# Designing a minibinder for sporulation protein YqfC

Target, sporulation protein YqfC from Bacillota: MQSRKRGRLQRLAGLLEIPQDIVMDLPRITMLGNKQLLIENHKGIIEYTSSLIRIKLNQGELIVTGTDLTLGNLQVEQILVEGTVGELKYDP

Starting binder: GKVYVYVDQKQGDKEQEFEFIMTADIKSKDDLIAELQKFASKAGRNYKREKLNDYDEDNKAITITLEDEDDDENYMTIRFSLNKLED

Predicted starting complex, target first:
């Protein structure tokens, strides 16, 4: 009788599953060459210049250094940085 | 010099607001408006409509609202100001 066993496993899996918002509140950073940088799950921007963009994260910040940096798109959950990216630094 | 940027963005049930400092060479009211429109056209390219508010002479500020065509639930408001907003 597999149906009872599956129901209990489903409850246990629910107990072991951490809400995605808590676990997946981590930033996802995707770099396309050195010209485009996509940051997901950001908490906003702290500082914006053509050579430095500081992005607030759930913990700490992401510091983007480069040349000709601009925001190519800004959404509640996504920032697209365009330009020439030289360095990325996680600064907790 | 410094341009103080204020962003208020809503996408359905999610809302986010923040402020930051941008560096730009602003020599006139028209420069500030042009910089805001340039920033908005890239940062807000996913929005279908924009509305530029009147220039605020007292605060030397200009505001643009970017929105989808059919509701108040999806928008981004961006304000460029040469003066820091009072807390």
């Amino acid at each position: 009788m597999q149906s009872r066993k599956r129901g209990r496993l489903q409850r246990l899996a629910g107990l072991l599953e951490i809400p995605q918002d808590i676990v997946m509140d981590l930033p996802r950073i995707t770099m396309l060459g050195n010209k485009q940088l996509l940051i997901e799950n950001h908490k906003g921007i702290i500082e914006y210049t053509s050579s430095l963009i500081r992005i607030k994260l759930n913990q700490g910040e992401l510091i983007v250094t480069g040349t000709d940096l601009t925001l190519g798109n800004l959404q509640v959950e996504q920032i697209l940085v365009e330009g020439t990216v030289g360095e990325l630094k996680y600064d907790p | 010099g410094k341009v103080y940027v204020y962003v208020d963005q809503k996408q359905g049930d999610k809302e986010q607001e923040f402020e930051f400092i941008m560096t730009a060479d602003i020599k006139s009211k028209d420069d500030l408006i042009a910089e805001l429109q340039k920033f908005a056209s890239k940062a807000g390219r996913n929005y279908k409509r924009e509305k530029l508010n009147d220039y605020d002479e007292d605060n030397k500020a200009i505001t643009i609202t970017l929105e989808d065509e059919d509701d108040d639930e999806n928008y981004m408001t961006i304000r460029f100001s040469l003066n820091k907003l009072e807390d």

All structures and effects on binding described here come from computer predictions, and none is measured.

## Candidate 1: Q11E

Problem: Each candidate is compared with the reference, the best design so far, which is initially the starting binder. Its Q11, in strand 1, rests against target V76 and hydrogen-bonds to that residue's backbone. What does the mutation Q11E do?

Solution: It is predicted to improve binding and enters the reference. E11 keeps both contacts and also packs against target Q75, which may help. Nearby, binder Q16 switches its hydrogen bond from the backbone of target H42 to that of Q75, and binder Q9 loses its bond to target V76.

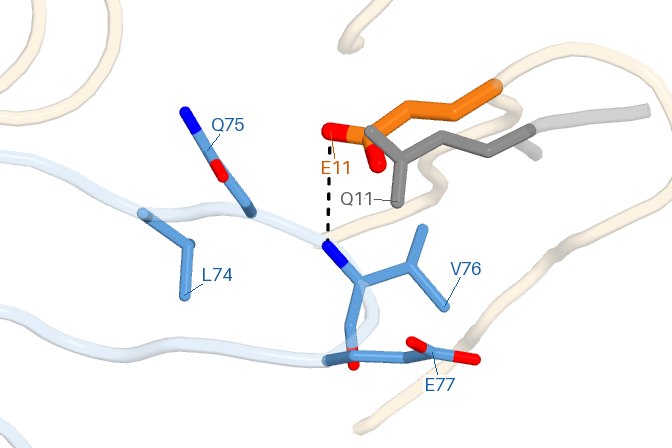
Q11E beside target L74, Q75, V76 and E77, with the old side chain gray, the new one orange and target residues blue. Here and below, any dashes link polar atoms that lie close in one sampled model; only those that persist from model to model count as bonds in the text.

## Candidate 2: A43S+R45S

Problem: Binder A43, in helix 1, makes backbone hydrogen bonds with target L71 and L74. Binder R45, in a loop, lies against target G72, bonds to its backbone and forms a salt bridge with E82. What if both become serine?

Solution: The candidate is predicted to bind far worse, and no reliable complex emerges. Serine is presumably too short to replace arginine, but either mutation could be responsible.

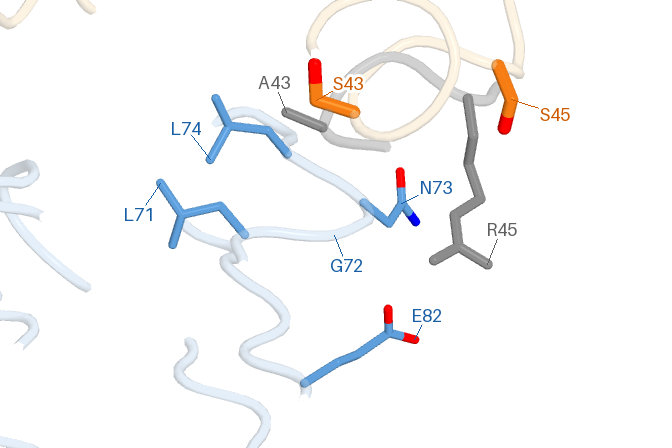
A43S+R45S with target L71, G72, N73, L74 and E82.

## Candidate 3: F20I

Problem: Binder F20, in strand 2, packs against target I45, I46 and Y48. How does isoleucine compare?

Solution: F20I is predicted to improve binding and is carried forward. I20 still touches target I45 and Y48, and exchanges I46 for E47. Isoleucine is hydrophobic and favors strands, so it may fit better where binder and target strands pair.

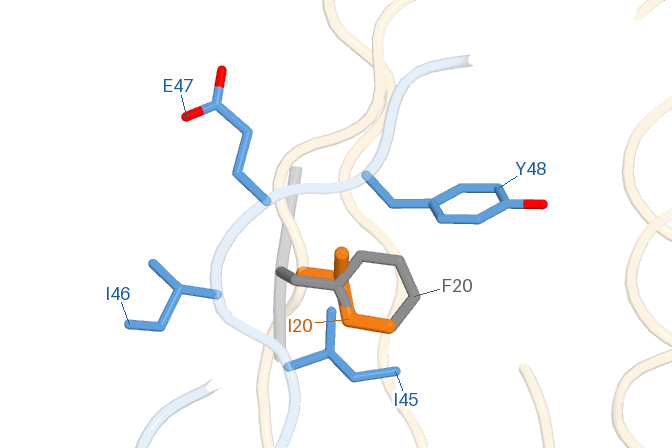
F20I next to target I45, I46, E47 and Y48.

## Candidate 4: Q16E

Problem: In strand 2, binder Q16 hydrogen-bonds to the backbone of target Q75 and touches V76. What follows from trading its amide for an acid?

Solution: Q16E is predicted to impair binding severely, leaving the binder's placement uncertain. Glutamate cannot donate a hydrogen bond to a backbone carbonyl, and its charge may be unwelcome near target E77. The same exchange can evidently play out differently at two sites.

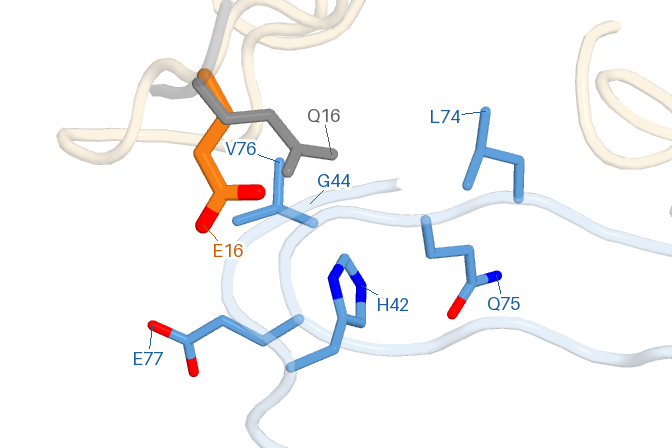
Q16E among target H42, G44, L74, Q75, V76 and E77.

## Candidate 5: E15P

Problem: Binder E15, also in strand 2, only grazes target V76. What happens with proline here?

Solution: The candidate is predicted to bind much worse. P15 still grazes the target, but binder Q16 loses its bond to target Q75, and binder A43 trades packing against target L71 for a backbone bond. Proline has no backbone NH and restricts the chain, so it probably distorts the strand.

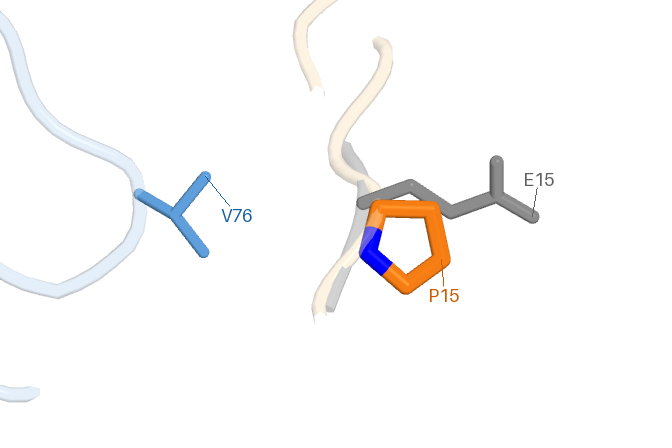
E15P near target V76.

## Candidate 6: R45Q

Problem: Binder R45 packs against target G72, bonds to its backbone and pairs with E82. What does neutral glutamine do in its place?

Solution: R45Q is predicted to impair binding greatly. Q45 retains the hydrogen bond but neither the packing nor the salt bridge, and binder A43 loses its packing against target L71. Arginine's charge, its reach, or both seem to matter.

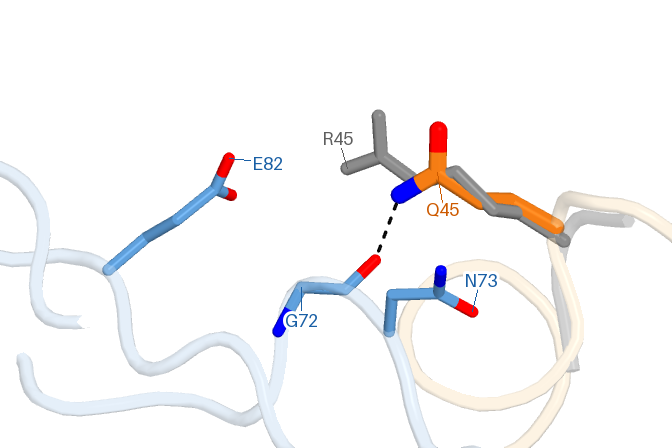
R45Q with target G72, N73 and E82.

## Candidate 7: R45K

Problem: Lysine is positive, like the binder arginine that contacts target G72 and E82. How does R45K fare?

Solution: It is predicted to bind worse, though the drop is smaller than with glutamine. K45 keeps only the bond to target G72, and binder A43 again loses its packing against target L71. Charge may help at a distance, but bridging to E82 appears to need arginine's longer, forked side chain.

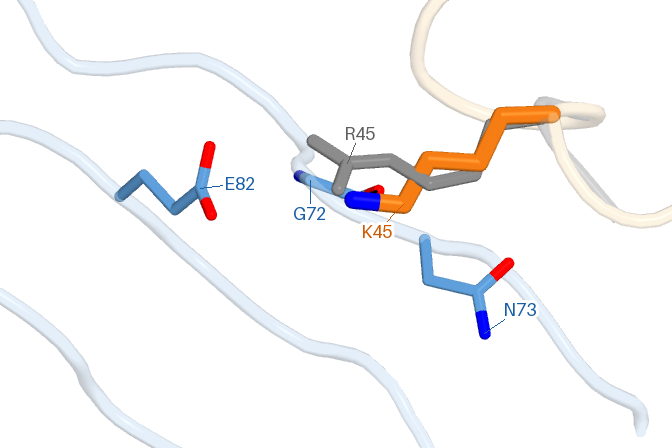
R45K with target G72, N73 and E82.

## Candidate 8: A43G

Problem: In the reference, binder A43 packs against target L71 and shares a backbone hydrogen bond with L74. What does removing its methyl group do?

Solution: A43G is predicted to impair binding sharply, and no dependable binding mode is found. Glycine offers no side chain for packing and tends to loosen helices, which could displace the backbone that meets target L74.

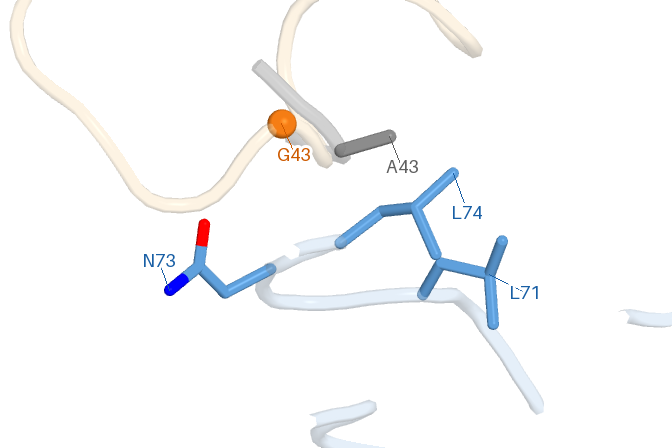
A43G, overlaid on the earlier design's pose, with target L71, N73 and L74.

## Candidate 9: F18L

Problem: Binder F18, in strand 2, lies against target G44, I45 and L74. What is the effect of leucine?

Solution: Predicted binding is essentially unchanged, and the reference keeps F18. L18 touches target G44 and L74 but not I45. Binder I20 loses contact with target Y48, while binder A43 swaps packing against target L71 for a backbone bond. A smaller hydrophobic side chain apparently covers this patch adequately.

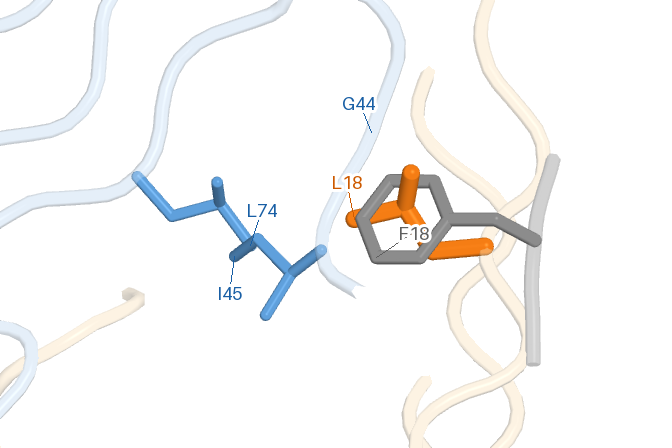
F18L against target G44, I45 and L74.

## Candidate 10: A43E

Problem: Binder A43 sits against target L71, with its backbone bonded to L74. What if it becomes glutamate?

Solution: The candidate is predicted to bind far worse and cannot be positioned with confidence. A long, charged side chain probably fits poorly beside these leucines. Together with A43G, this suggests a site suited to something small that supports a helix.

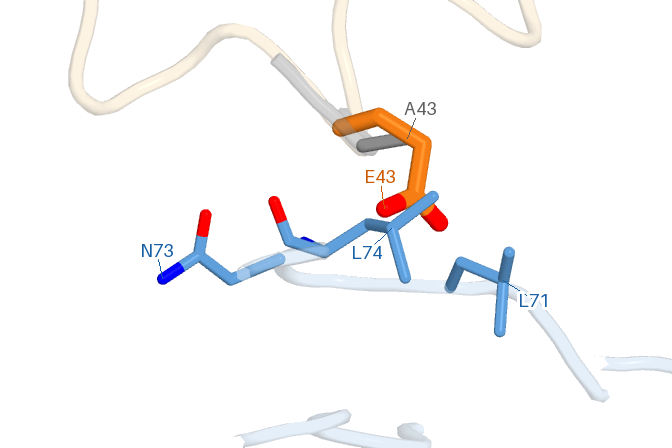
A43E, overlaid on the earlier design's pose, with target L71, N73 and L74.

## Candidate 11: Q9H

Problem: Binder Q9, in strand 1, hydrogen-bonds to the backbone of target L74 and packs against Q75 and V76. How does histidine perform here?

Solution: Q9H is predicted to impair binding heavily, with no trustworthy arrangement of the two chains. Histidine can form hydrogen bonds, but its rigid ring may be unable to present them where glutamine's flexible arm does.

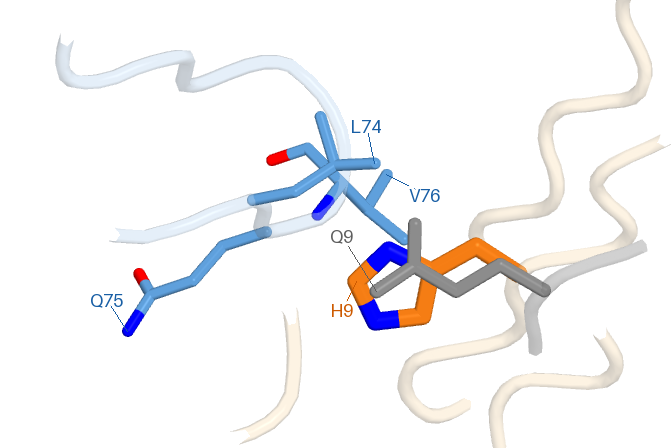
Q9H beside target L74, Q75 and V76.

## Candidate 12: K14R

Problem: Binder K14, in strand 2, packs against target V76 and E77 and forms a salt bridge with E77. What changes with arginine?

Solution: This candidate is predicted to bind worse. R14 keeps its contacts with target E77 but no longer touches V76. Binder K42 also loses target T70, and binder A43 trades packing against target L71 for a backbone bond. The salt bridge survives, so the cost may lie in how the bulkier side chain fits.

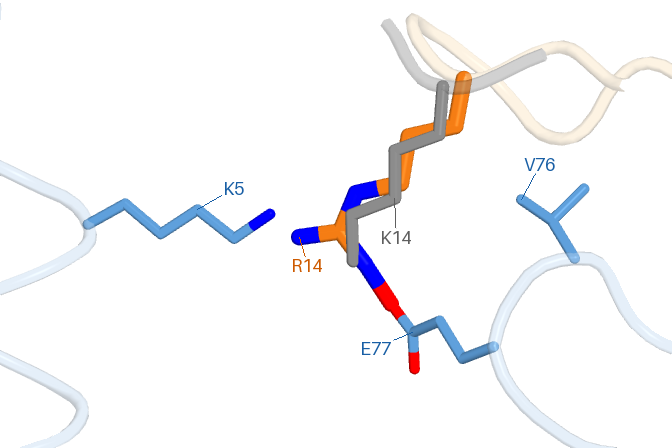
K14R with target K5, V76 and E77.

## Candidate 13: N46V

Problem: Binder N46, in a loop, brushes target N73 and Q75. What does hydrophobic valine do?

Solution: Binding is predicted to stay about the same, and the mutation is not kept. V46 touches the same residues just as lightly, so it probably has little interaction to gain or lose.

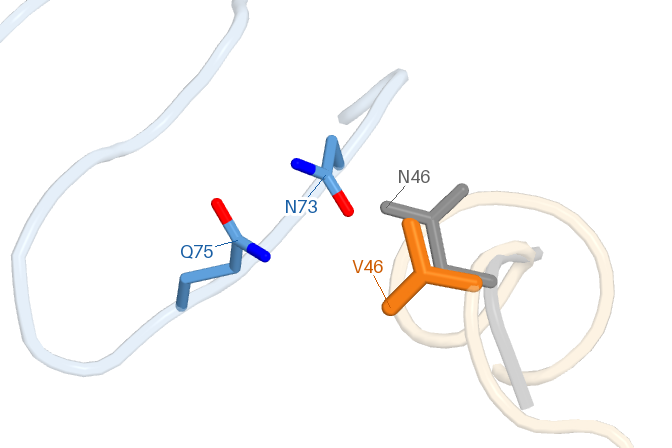
N46V near target N73 and Q75.

## Candidate 14: F18Y+I21V

Problem: In binder strand 2, F18 packs against target G44, I45 and L74, while I21 pairs its backbone with target I46 and Y48. What comes of adding a hydroxyl to the first and shortening the second?

Solution: The pair is predicted to improve binding, and both mutations join the reference. V21 preserves the backbone pairing, and Y18 touches target G44 and I45 but not L74. Binder Q16 leaves target Q75 and its packing against V76 to bond with the H42 backbone and rest against K43. Binder Q9 regains its bond to target V76, while binder A43 stops packing against target L71. The rearranged hydrogen bonds may explain the gain, but this candidate alone cannot assign it to either mutation.

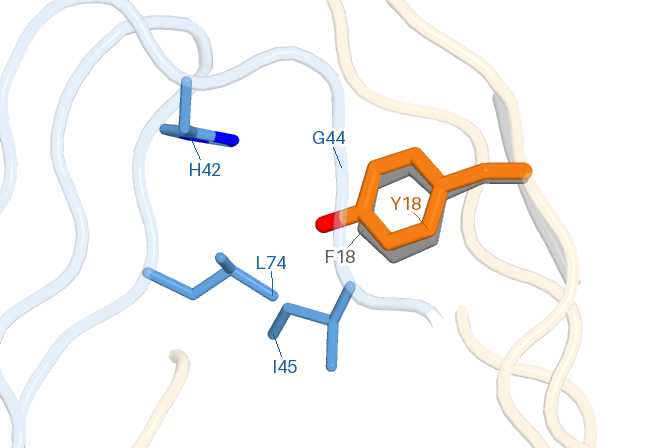
F18Y with target H42, G44, I45 and L74.

## Candidate 15: F39L+K42R

Problem: In binder helix 1, F39 packs against target Y48 and L71, and K42 touches target T70 and forms a salt bridge with E82. How do two conservative mutations fare together?

Solution: They are predicted to impair binding greatly. L39 touches only target L71, while R42 keeps lysine's contacts and adds L71 and G72. Binder A43 loses its backbone bond with target L74, and binder Q9 its bond to target V76. A smaller residue at 39 or a bulkier one at 42 might shift the helix, and their effects cannot be separated.

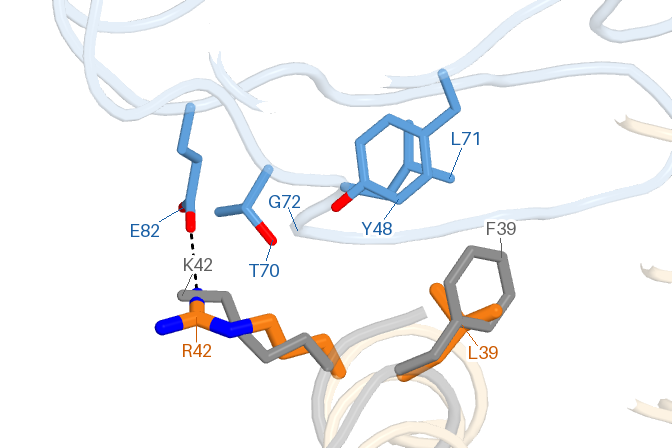
F39L+K42R with target Y48, T70, L71, G72 and E82.

## Candidate 16: Q16F

Problem: Binder Q16 now hydrogen-bonds to the backbones of target H42 and V76 and rests against K43. What happens with an aromatic ring here?

Solution: Q16F is predicted to bind far worse, and the model settles on no credible complex. Like glutamate, phenylalanine has no side-chain hydrogen-bond donor, which suggests that this position depends on glutamine's amide.

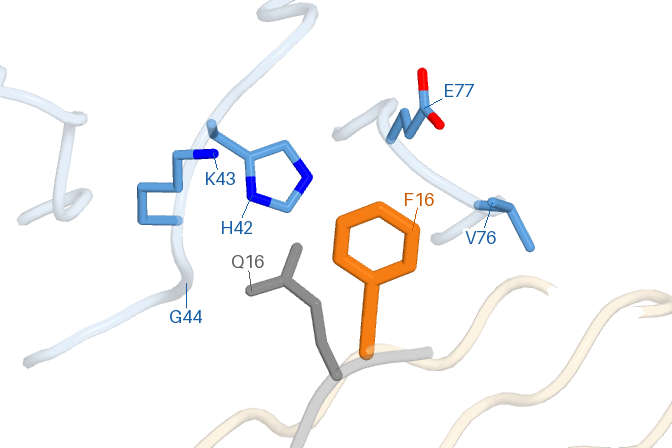
Q16F among target H42, K43, G44, V76 and E77.

## Candidate 17: I20V+V21I

Problem: Binder I20 packs against target I45, E47 and Y48, and binder V21 pairs its backbone with target I46 and Y48. What if they trade side chains?

Solution: The swap leaves predicted binding about level, so the reference stands. V20 loses contact with target Y48, and I21 keeps both backbone bonds. Either branched residue seems to support the strand, although opposing effects could be cancelling.

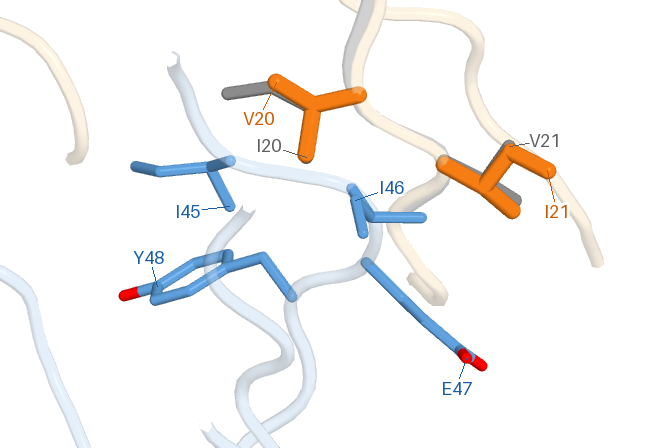
I20V+V21I along target I45, I46, E47 and Y48.

## Candidate 18: Y18F

Problem: Binder Y18 lies against target G44 and I45. What does removing its hydroxyl do while V21 stays?

Solution: Y18F is predicted to impair binding. F18 recovers contact with target L74, but binder Q16 moves from target H42 and K43 back to Q75 and V76, and binder Q9 loses its bond to target V76. This isolates a benefit from tyrosine, which probably acts by positioning the neighboring hydrogen bonds.

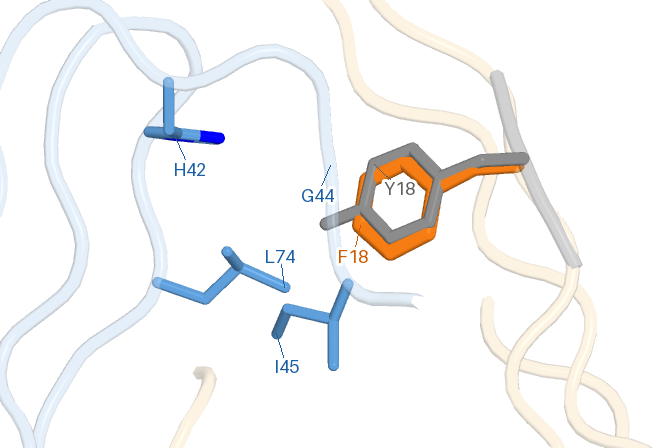
Y18F with target H42, G44, I45 and L74.

## Candidate 19: R45Q+N46K

Problem: Binder R45 bonds to the backbone of target G72 and pairs with E82, while binder N46 skims target N73 and Q75. What results when the positive charge moves one position along the loop?

Solution: The candidate is predicted to bind worse. Q45 keeps the bond to target G72 and K46 packs against Q75, but neither forms a salt bridge with E82, a likely cause. The drop is smaller than for R45Q alone, but the reference has changed too, so K46 cannot be credited.

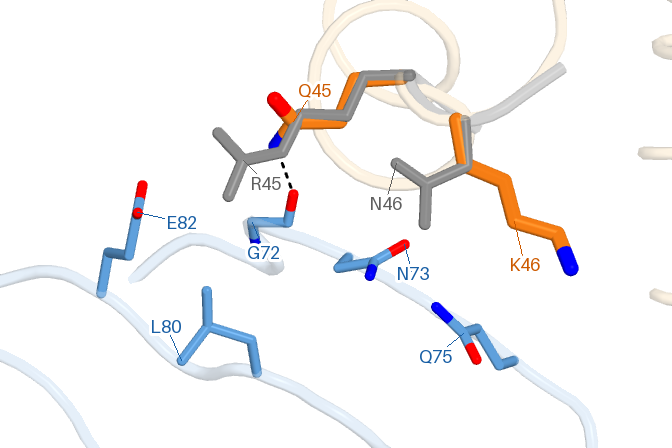
R45Q+N46K with target G72, N73, Q75, L80 and E82.

## The best design

The best design carries Q11E+F18Y+F20I+I21V. It is predicted to bind far better than the starting binder, with a confidently modelled interface.

Final binder: GKVYVYVDQKEGDKEQEYEIVMTADIKSKDDLIAELQKFASKAGRNYKREKLNDYDEDNKAITITLEDEDDDENYMTIRFSLNKLED

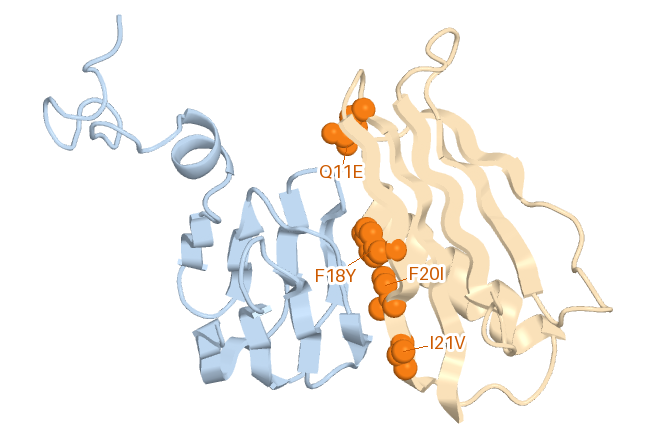
The whole final complex, with the target pale blue, the binder pale orange and side chains that differ from the start as orange spheres.

## What YqfC wants from a binder

The predictions favor a binder strand that pairs with the backbone of target I46 and Y48, with isoleucine or valine at binder positions 20 and 21. At position 18, over target G44 and I45, they prefer tyrosine to phenylalanine. Binder M22 and F39 cover target Y48, and binder M76 covers target L74, though none of these is tested alone.

The target loops call for well-placed polar groups. The predictions favor glutamine at binder positions 9 and 16 to hydrogen-bond with the target backbone, glutamate at 11 beside target Q75 and V76, and lysine at 14 opposite target E77. Around target L71 to L74 and E82, they favor alanine at binder position 43 and arginine at 45, with K42 supplying another salt bridge.

Predicted binding suffers with proline at binder position 15, with the tested replacements at 9, 16, 43 and 45, and with F39L+K42R. Keeping a charge is not enough either, since exchanging lysine and arginine at 14 or 45 is also predicted to impair binding.